# Binding the Methionine and Strand of an Archaeal Zinc Ribbon Protein

A methionine sits on a short helix, just ahead of a strand that runs from aromatic side chains into arginines. This is our site on the target, an archaeal TFIIB-type zinc ribbon-containing protein, and we approach it with a 69-residue minibinder. All structures and outcomes here are a model's predictions, plausible but untested by experiment.

Target sequence: MALRFPDSMDECVYFTRRNIDKGKVIAWVFKEKCPKCGKALMGKPKDEKTGKVKIRAKEYVCPSCGYTAEKGAYEDTLTVNIQYTCPHCGHKGETQESFKRKKVQMFDEESQKKKAVDAIKFKCAKCGKDILITKKMK

Starting binder: MNKKRFKKYKKKAKRYIRRKLKSGQKPSLSPATLLEVLDVEDEGDEEYFYFMQEMQREMKRLNEELKNQ

This is the structural model for those sequences.
């Protein structure tokens, strides 16, 4: 069955669209219910003055009960949903992975050095080769 | 997020909504429509998701505003 695509960005904690050589990836992570109270969805805290999400916050919070989880540890418990066209073989597929980021070594053309980059890594269902969803190198 | 980039894509969104309303159609305001209409690729920027979230919210506001004109 096809994965459920979000009806709103407000359902998500993460959403991306990437072109990767000849392939492409759309990936998203839904908000989940608070593990302590179950009454609200976990999200990043908001600035009370502006109502805007604190993008750089290092935690997720429950707006109902105040339960707070460290960003990295919490994100590691989530599932990323992925639609892709494989950059290696062209296979179009959908998959789910743990929203755990792995350090991968990538050559950075600007610095002419290998740098560690956080990535979500998954395999193409047809050819078996790795596909990476990377962050910008820091 | 860059205010210049937000204004650029807000213009794109406004054009789309006006076109749909003039044709007697209801504009779609879904994430799928955002991807098609704005055509914004994520280059690994931490702010991309929040930019898209703000754009979707702005498209909802624009739709209500233009619907009443």
């Amino acid at each position: 069955m096809a994965l459920r695509f979000p009806d709103s960005m407000d359902e998500c904690v993460y959403f991306t669209r990437r072109n990767i050589d000849k392939g492409k990836v759309i990936a998203w992570v839904f908000k989940e219910k608070c593990p302590k109270c179950g009454k609200a969805l976990m999200g990043k805290p908001k600035d009370e003055k502006t109502g805007k999400v604190k993008i750089r916050a290092k935690e997720y919070v429950c707006p109902s009960c105040g339960y707070t989880a460290e960003k990295g540890a919490y994100e590691d418990t989530l599932t990323v949903n992925i639609q892709y066209t494989c950059p290696h073989c062209g296979h179009k597929g959908e998959t789910q992975e743990s929203f755990k980021r792995k350090k991968v070594q990538m050559f950075d053309e600007e610095s002419q050095k290998k740098k560690a980059v956080d990535a979500i890594k998954f395999k193409c269902a047809k050819c078996g080769k790795d596909i990476l969803i990377t962050k910008k190198m820091k | 997020m860059n205010k210049k980039r937000f204004k650029k894509y807000k213009k794109k969104a406004k054009r789309y909504i006006r076109r749909k309303l003039k044709s007697g159609q209801k504009p779609s305001l879904s994430p799928a429509t955002l991807l098609e209409v704005l055509d914004v690729e994520d280059e690994g920027d931490e702010e991309y998701f929040y930019f898209m979230q703000e754009m979707q919210r702005e498209m909802k506001r624009l739709n209500e505003e233009l619907k009443n004109q």

The binder's helix 2 lies against the target's Phe15 and Arg17, and the following loop runs beside target residues Thr16 to Asn19. From helix 3, the binder's Phe49 packs against the target's Met9 and the stretch from Cys12 to Phe15. Each design mutates the baseline, meaning the best binder so far.

## The helices around Phe15 and Met9

Leu35→Gln/Asp45→Ala/Lys60→Tyr is a poorer predicted binder than the start. In helix 2, Leu35 packed against the target's Phe15 and Arg17, while Gln35 keeps only the Arg17 packing. Ala45 picks up the target's Tyr14, and Tyr60 finds no steady partner. A polar amide may suit Phe15 less than leucine does, though the other mutations could share the blame.

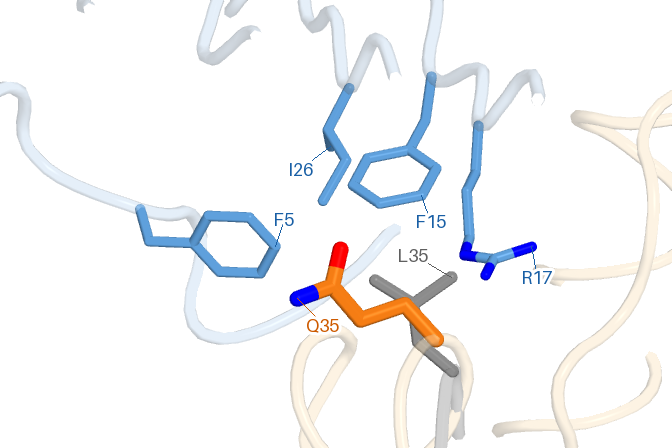
Leu35→Gln near the target's Phe15 and Arg17, with the old side chain gray, the new one orange and target residues blue. Throughout, dashed lines are the polar contacts of just the one model drawn; the description keeps to bonds found in a majority of the models.

Gln53→Glu, in helix 3, also scores below the baseline. Glutamine hydrogen-bonded to the target's Asp10, whereas glutamate brings a negative charge close to that acid. Packing on the target's Met9 survives, but the binder's Arg57 loses its salt bridge to Asp10. Charge repulsion is a likely cause.

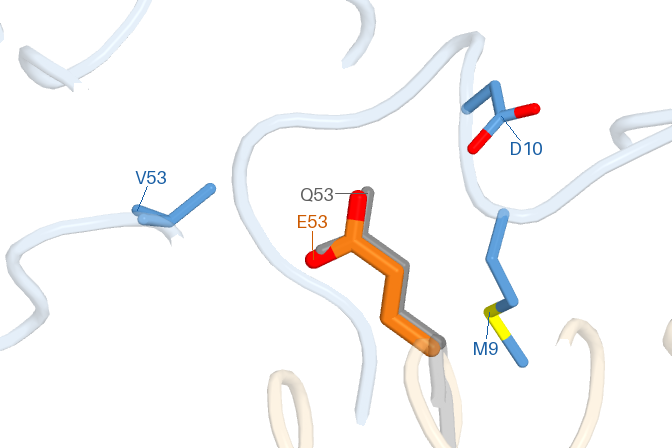
Gln53→Glu beside the target's Met9 and Asp10.

Ala32→Val/Glu36→Ser/Gln56→Asn is expected to be a stronger binder and becomes the baseline. In helix 2, Val32 packs against the target's Phe5, which alanine only grazed, and Ser36 brushes the target's Arg17. In helix 3, Asn56 preserves glutamine's hydrogen bonds to the target's Ser8 and Met9 backbone. Extra hydrophobic contact could explain the gain, but no mutation is tested alone.

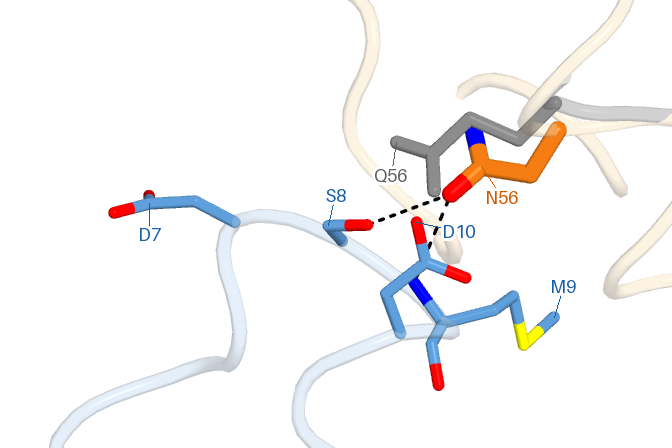
Gln56→Asn beside the target's Ser8 and Met9.

## The loop and helix 2 along the strand

Glu41→Tyr yields a poorer predicted binder. This loop glutamate formed a salt bridge with the target's Lys136. Tyrosine instead hydrogen-bonds to the target's Arg17 and lies along Arg17, Arg18 and Asn19. The new contacts apparently do not repay the exchange in this setting.

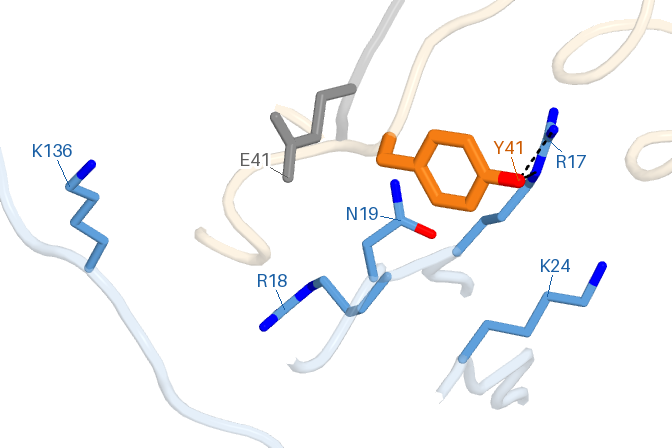
Glu41→Tyr among the target's Arg17, Arg18, Asn19 and Lys136.

With Pro31→Tyr/Leu34→Ile/Ser36→Trp, the design scores far below the baseline. The model cannot place this binder reliably, so there are no new contacts to read. Pro31 had nestled against the target's Pro6 to Met9 and Phe15, while the other two positions made only glancing contact. Large rings may crowd this end of helix 2.

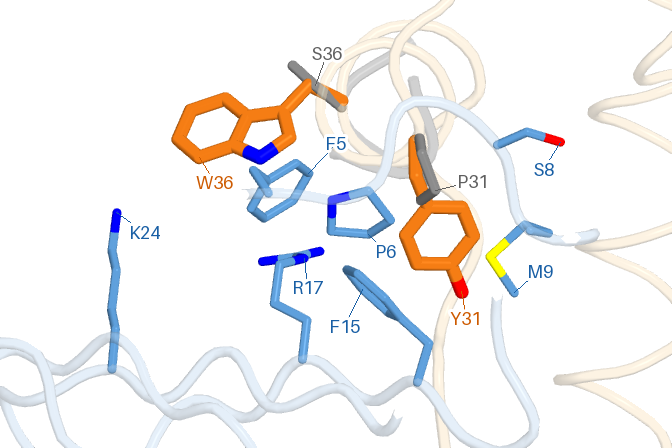
Pro31→Tyr and Ser36→Trp near the target's Pro6, Met9, Phe15 and Arg17.

## Helix 1 and the hydrophobic face

Lys10→Arg scores about level with the baseline and is not kept. Neither side chain at this helix 1 position makes steady contact with the target, and both are positively charged.

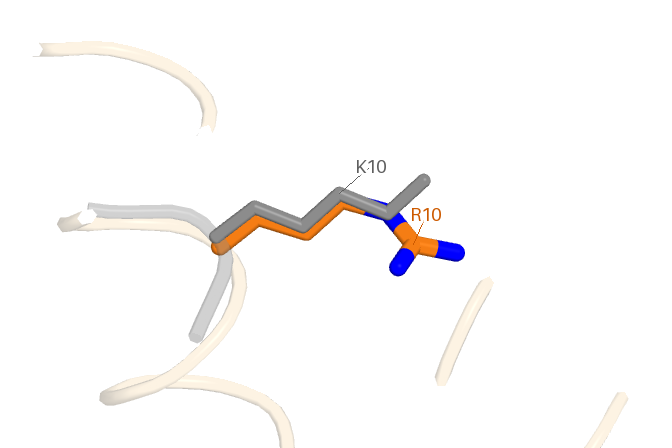
Lys10→Arg, with no target residue close enough to draw.

Leu34→Phe/Phe49→Arg/Tyr50→Met is expected to be a far weaker binder, and its position on the target becomes uncertain. Leu34 only skimmed the target's Met9, but Phe49 filled the patch between Met9 and Phe15, and Tyr50 rested against the target's Lys44, Val53 and Ile55. Placing a charge in Phe49's largely hydrophobic setting is a plausible culprit, although this design cannot single it out.

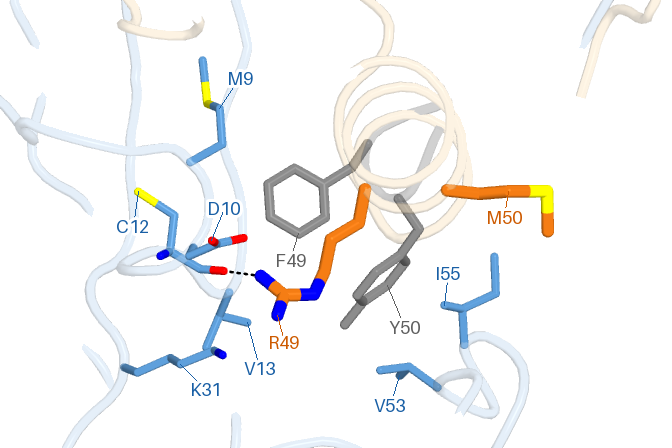
Phe49→Arg and Tyr50→Met near the target's Met9, Cys12, Val13, Val53 and Ile55.

Leu35→Tyr gives a better predicted binder and is carried forward. Its target partners remain Phe15 and Arg17, so the difference may lie in the quality of the fit. A flat aromatic ring can pack against both another ring and arginine's planar, charged tip.

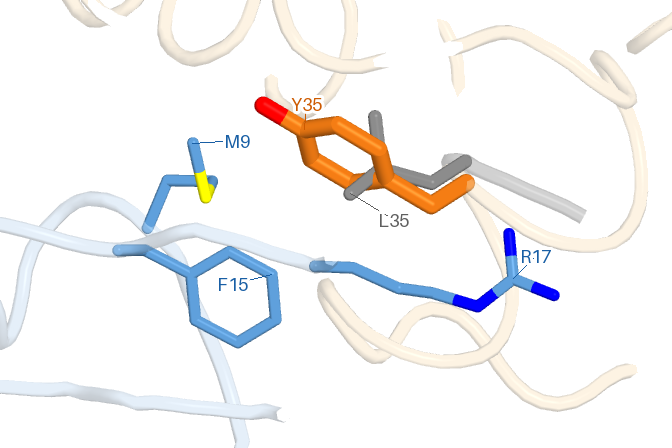
Leu35→Tyr beside the target's Phe15 and Arg17.

Asp42→Tyr/Glu46→Gln/Phe49→Met falls far below this new baseline in score. In the loop, Tyr42 loses aspartate's hydrogen bond to the target's Thr16. In helix 3, neutral Gln46 gives up salt bridges to the target's Lys44 and Lys71. Met49 still reaches the target's Met9 and Tyr14, but no longer Cys12, Val13 or Phe15. Any of these losses could matter.

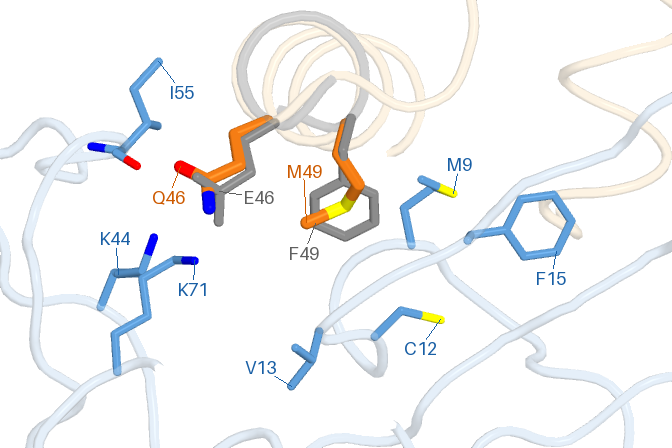
Phe49→Met and Glu46→Gln near the target's Met9, Phe15, Lys44 and Lys71.

Gln53→Glu, tried on the current baseline, is a poorer predicted binder. Glutamate still packs on the target's Met9 but drops glutamine's hydrogen bond to its backbone. The binder's Arg57 again loses its salt bridge to the target's Asp10, which suggests that an acid at 53 disturbs this neighboring pair.

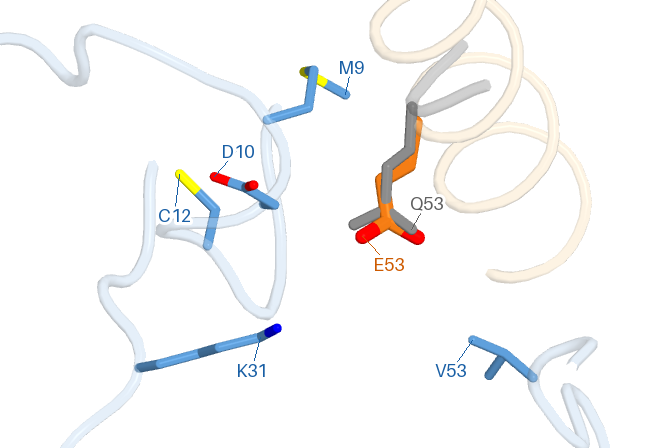
Gln53→Glu near the target's Met9, Asp10 and Cys12.

Tyr35→Ile is expected to bind far more weakly. Isoleucine touches the same target residues, Phe15 and Arg17, but the binder's Val32 loses Phe15 and Gln53 loses its hydrogen bond to Met9. These shifts hardly explain so large a drop. Since leucine also trails tyrosine here, ring shape probably matters beyond hydrophobicity.

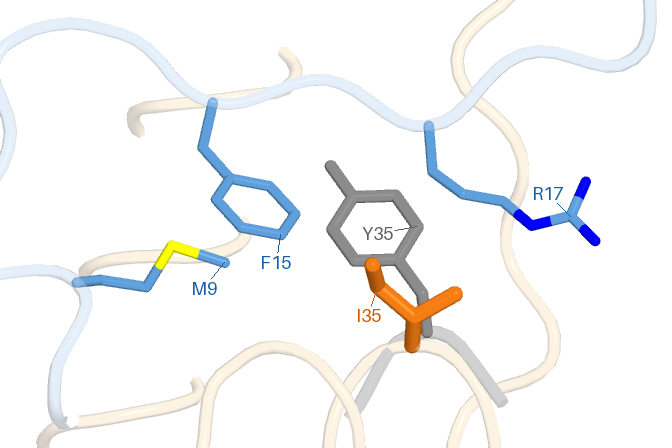
Tyr35→Ile beside the target's Phe15 and Arg17.

## The charged rim and the loop

Glu41→Leu/Glu46→Trp/Arg57→Leu is a much poorer predicted binder. Leu41 trades a hydrogen bond to the target's Asn19 for packing on Arg17. Trp46 reaches the target's Val13, Tyr14 and Met137 but forfeits the salt bridges to Lys44 and Lys71, and Leu57 cannot pair with the target's Asp10. Together, the added hydrophobic contacts seem a poor substitute for complementary charges.

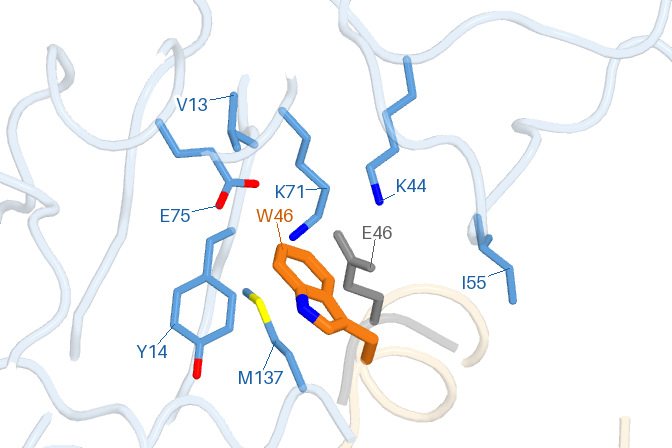
Glu46→Trp among the target's Val13, Tyr14, Lys44, Lys71 and Met137.

Glu41→Asp leaves predicted binding essentially unchanged, so the baseline stays. The shorter acid swaps the hydrogen bond to the target's Asn19 for a salt bridge to Lys136, apparently an even trade.

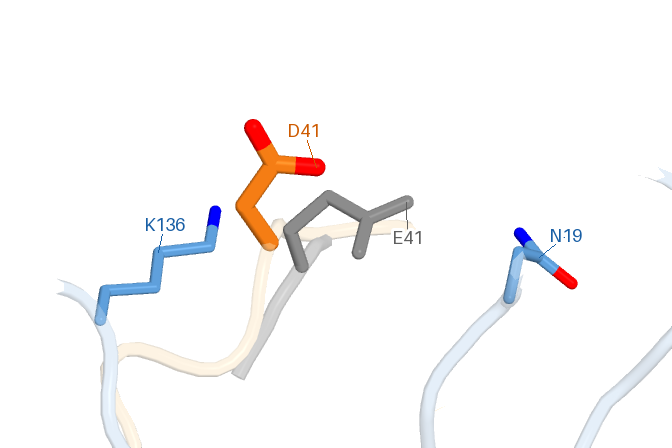
Glu41→Asp with the target's Asn19 and Lys136.

Glu41→Ser also scores on a par with the baseline and is not adopted. Serine hydrogen-bonds to the backbone of the target's Asn19, suggesting that this position can do without a negative charge.

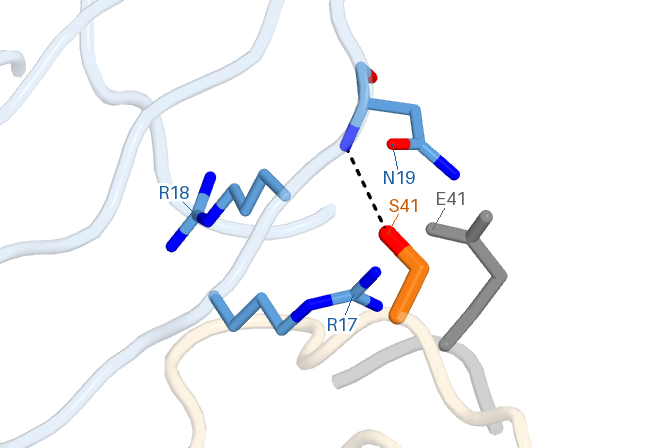
Glu41→Ser beside the target's Arg17, Arg18 and Asn19.

Glu41→Tyr, now alongside Tyr35, scores above the baseline and replaces it. As before, tyrosine hydrogen-bonds to the target's Arg17 and packs along Arg17 to Asn19. The binder's Asp42 also gains a salt bridge to the target's Arg18. The only sequence difference from the earlier attempt is tyrosine instead of leucine at 35, so the two rings may cooperate around Arg17. The outgoing glutamate also had no Lys136 salt bridge to lose this time.

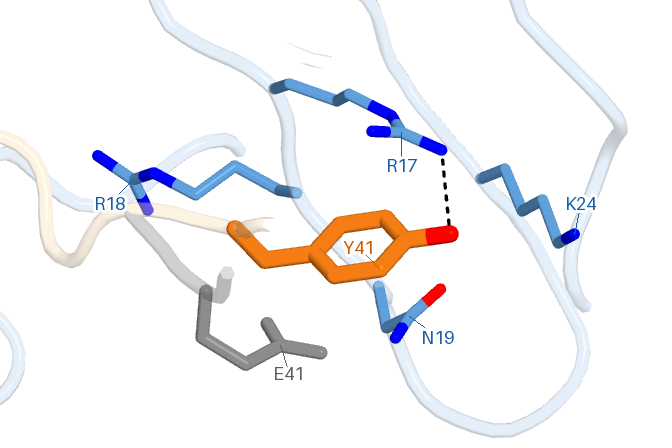
Glu41→Tyr along the target's Arg17, Arg18 and Asn19.

Tyr35→Lys/Gly44→Glu/Phe49→Val is expected to be a much weaker binder. Lys35 loses the target's Phe15 and sits against the like-charged Arg17, which the binder's Tyr41 no longer contacts. Glu44, like the loop glycine before it, only brushes the target. Of Phe49's target partners, the small Val49 retains just Met9. Removing both rings probably leaves the strand poorly covered.

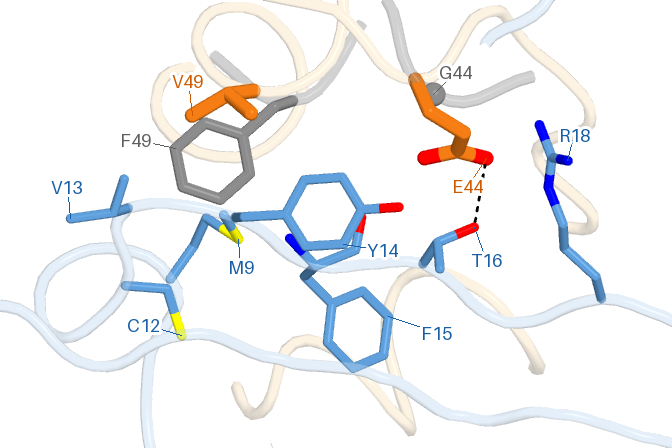
Phe49→Val and Gly44→Glu near the target's Met9, Tyr14, Phe15 and Arg18.

## The whole interface

The best design carries Ala32→Val/Leu35→Tyr/Glu36→Ser/Glu41→Tyr/Gln56→Asn. It is a far better predicted binder than the start, and the model is confident in its interface.

Final binder: MNKKRFKKYKKKAKRYIRRKLKSGQKPSLSPVTLYSVLDVYDEGDEEYFYFMQEMNREMKRLNEELKNQ

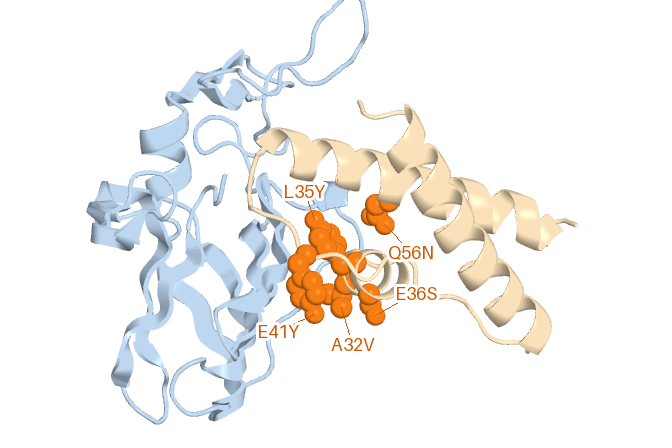
The final complex, with the target pale blue, the binder pale orange and side chains that differ from the start as orange spheres.

The predictions favor aromatic cover for the target's strand: binder Phe49 across Met9 to Phe15, Tyr35 over Phe15 and Arg17, and, once Tyr35 is present, Tyr41 along Arg17 to Asn19. Compact Pro31 and Val32 fit the target's Phe5 to Met9 stretch, while Tyr50 covers its Val53 and Ile55.

Around this core, the favored binder matches the target's polar groups. Asp42 meets the target's Thr16 and Arg18, Glu46 its Lys44 and Lys71, Glu47 its Arg56, and Arg57 its Asp10. Neutral amides at 53 and 56 sit beside the target's Met9.

The clearest things to avoid are an acid at binder position 53 and an aliphatic replacement for Tyr35. With less certainty, because these mutations came in groups, the predictions also disfavor replacing Phe49, adding large rings at 31 and 36, and giving up the charges at 42, 46 and 57.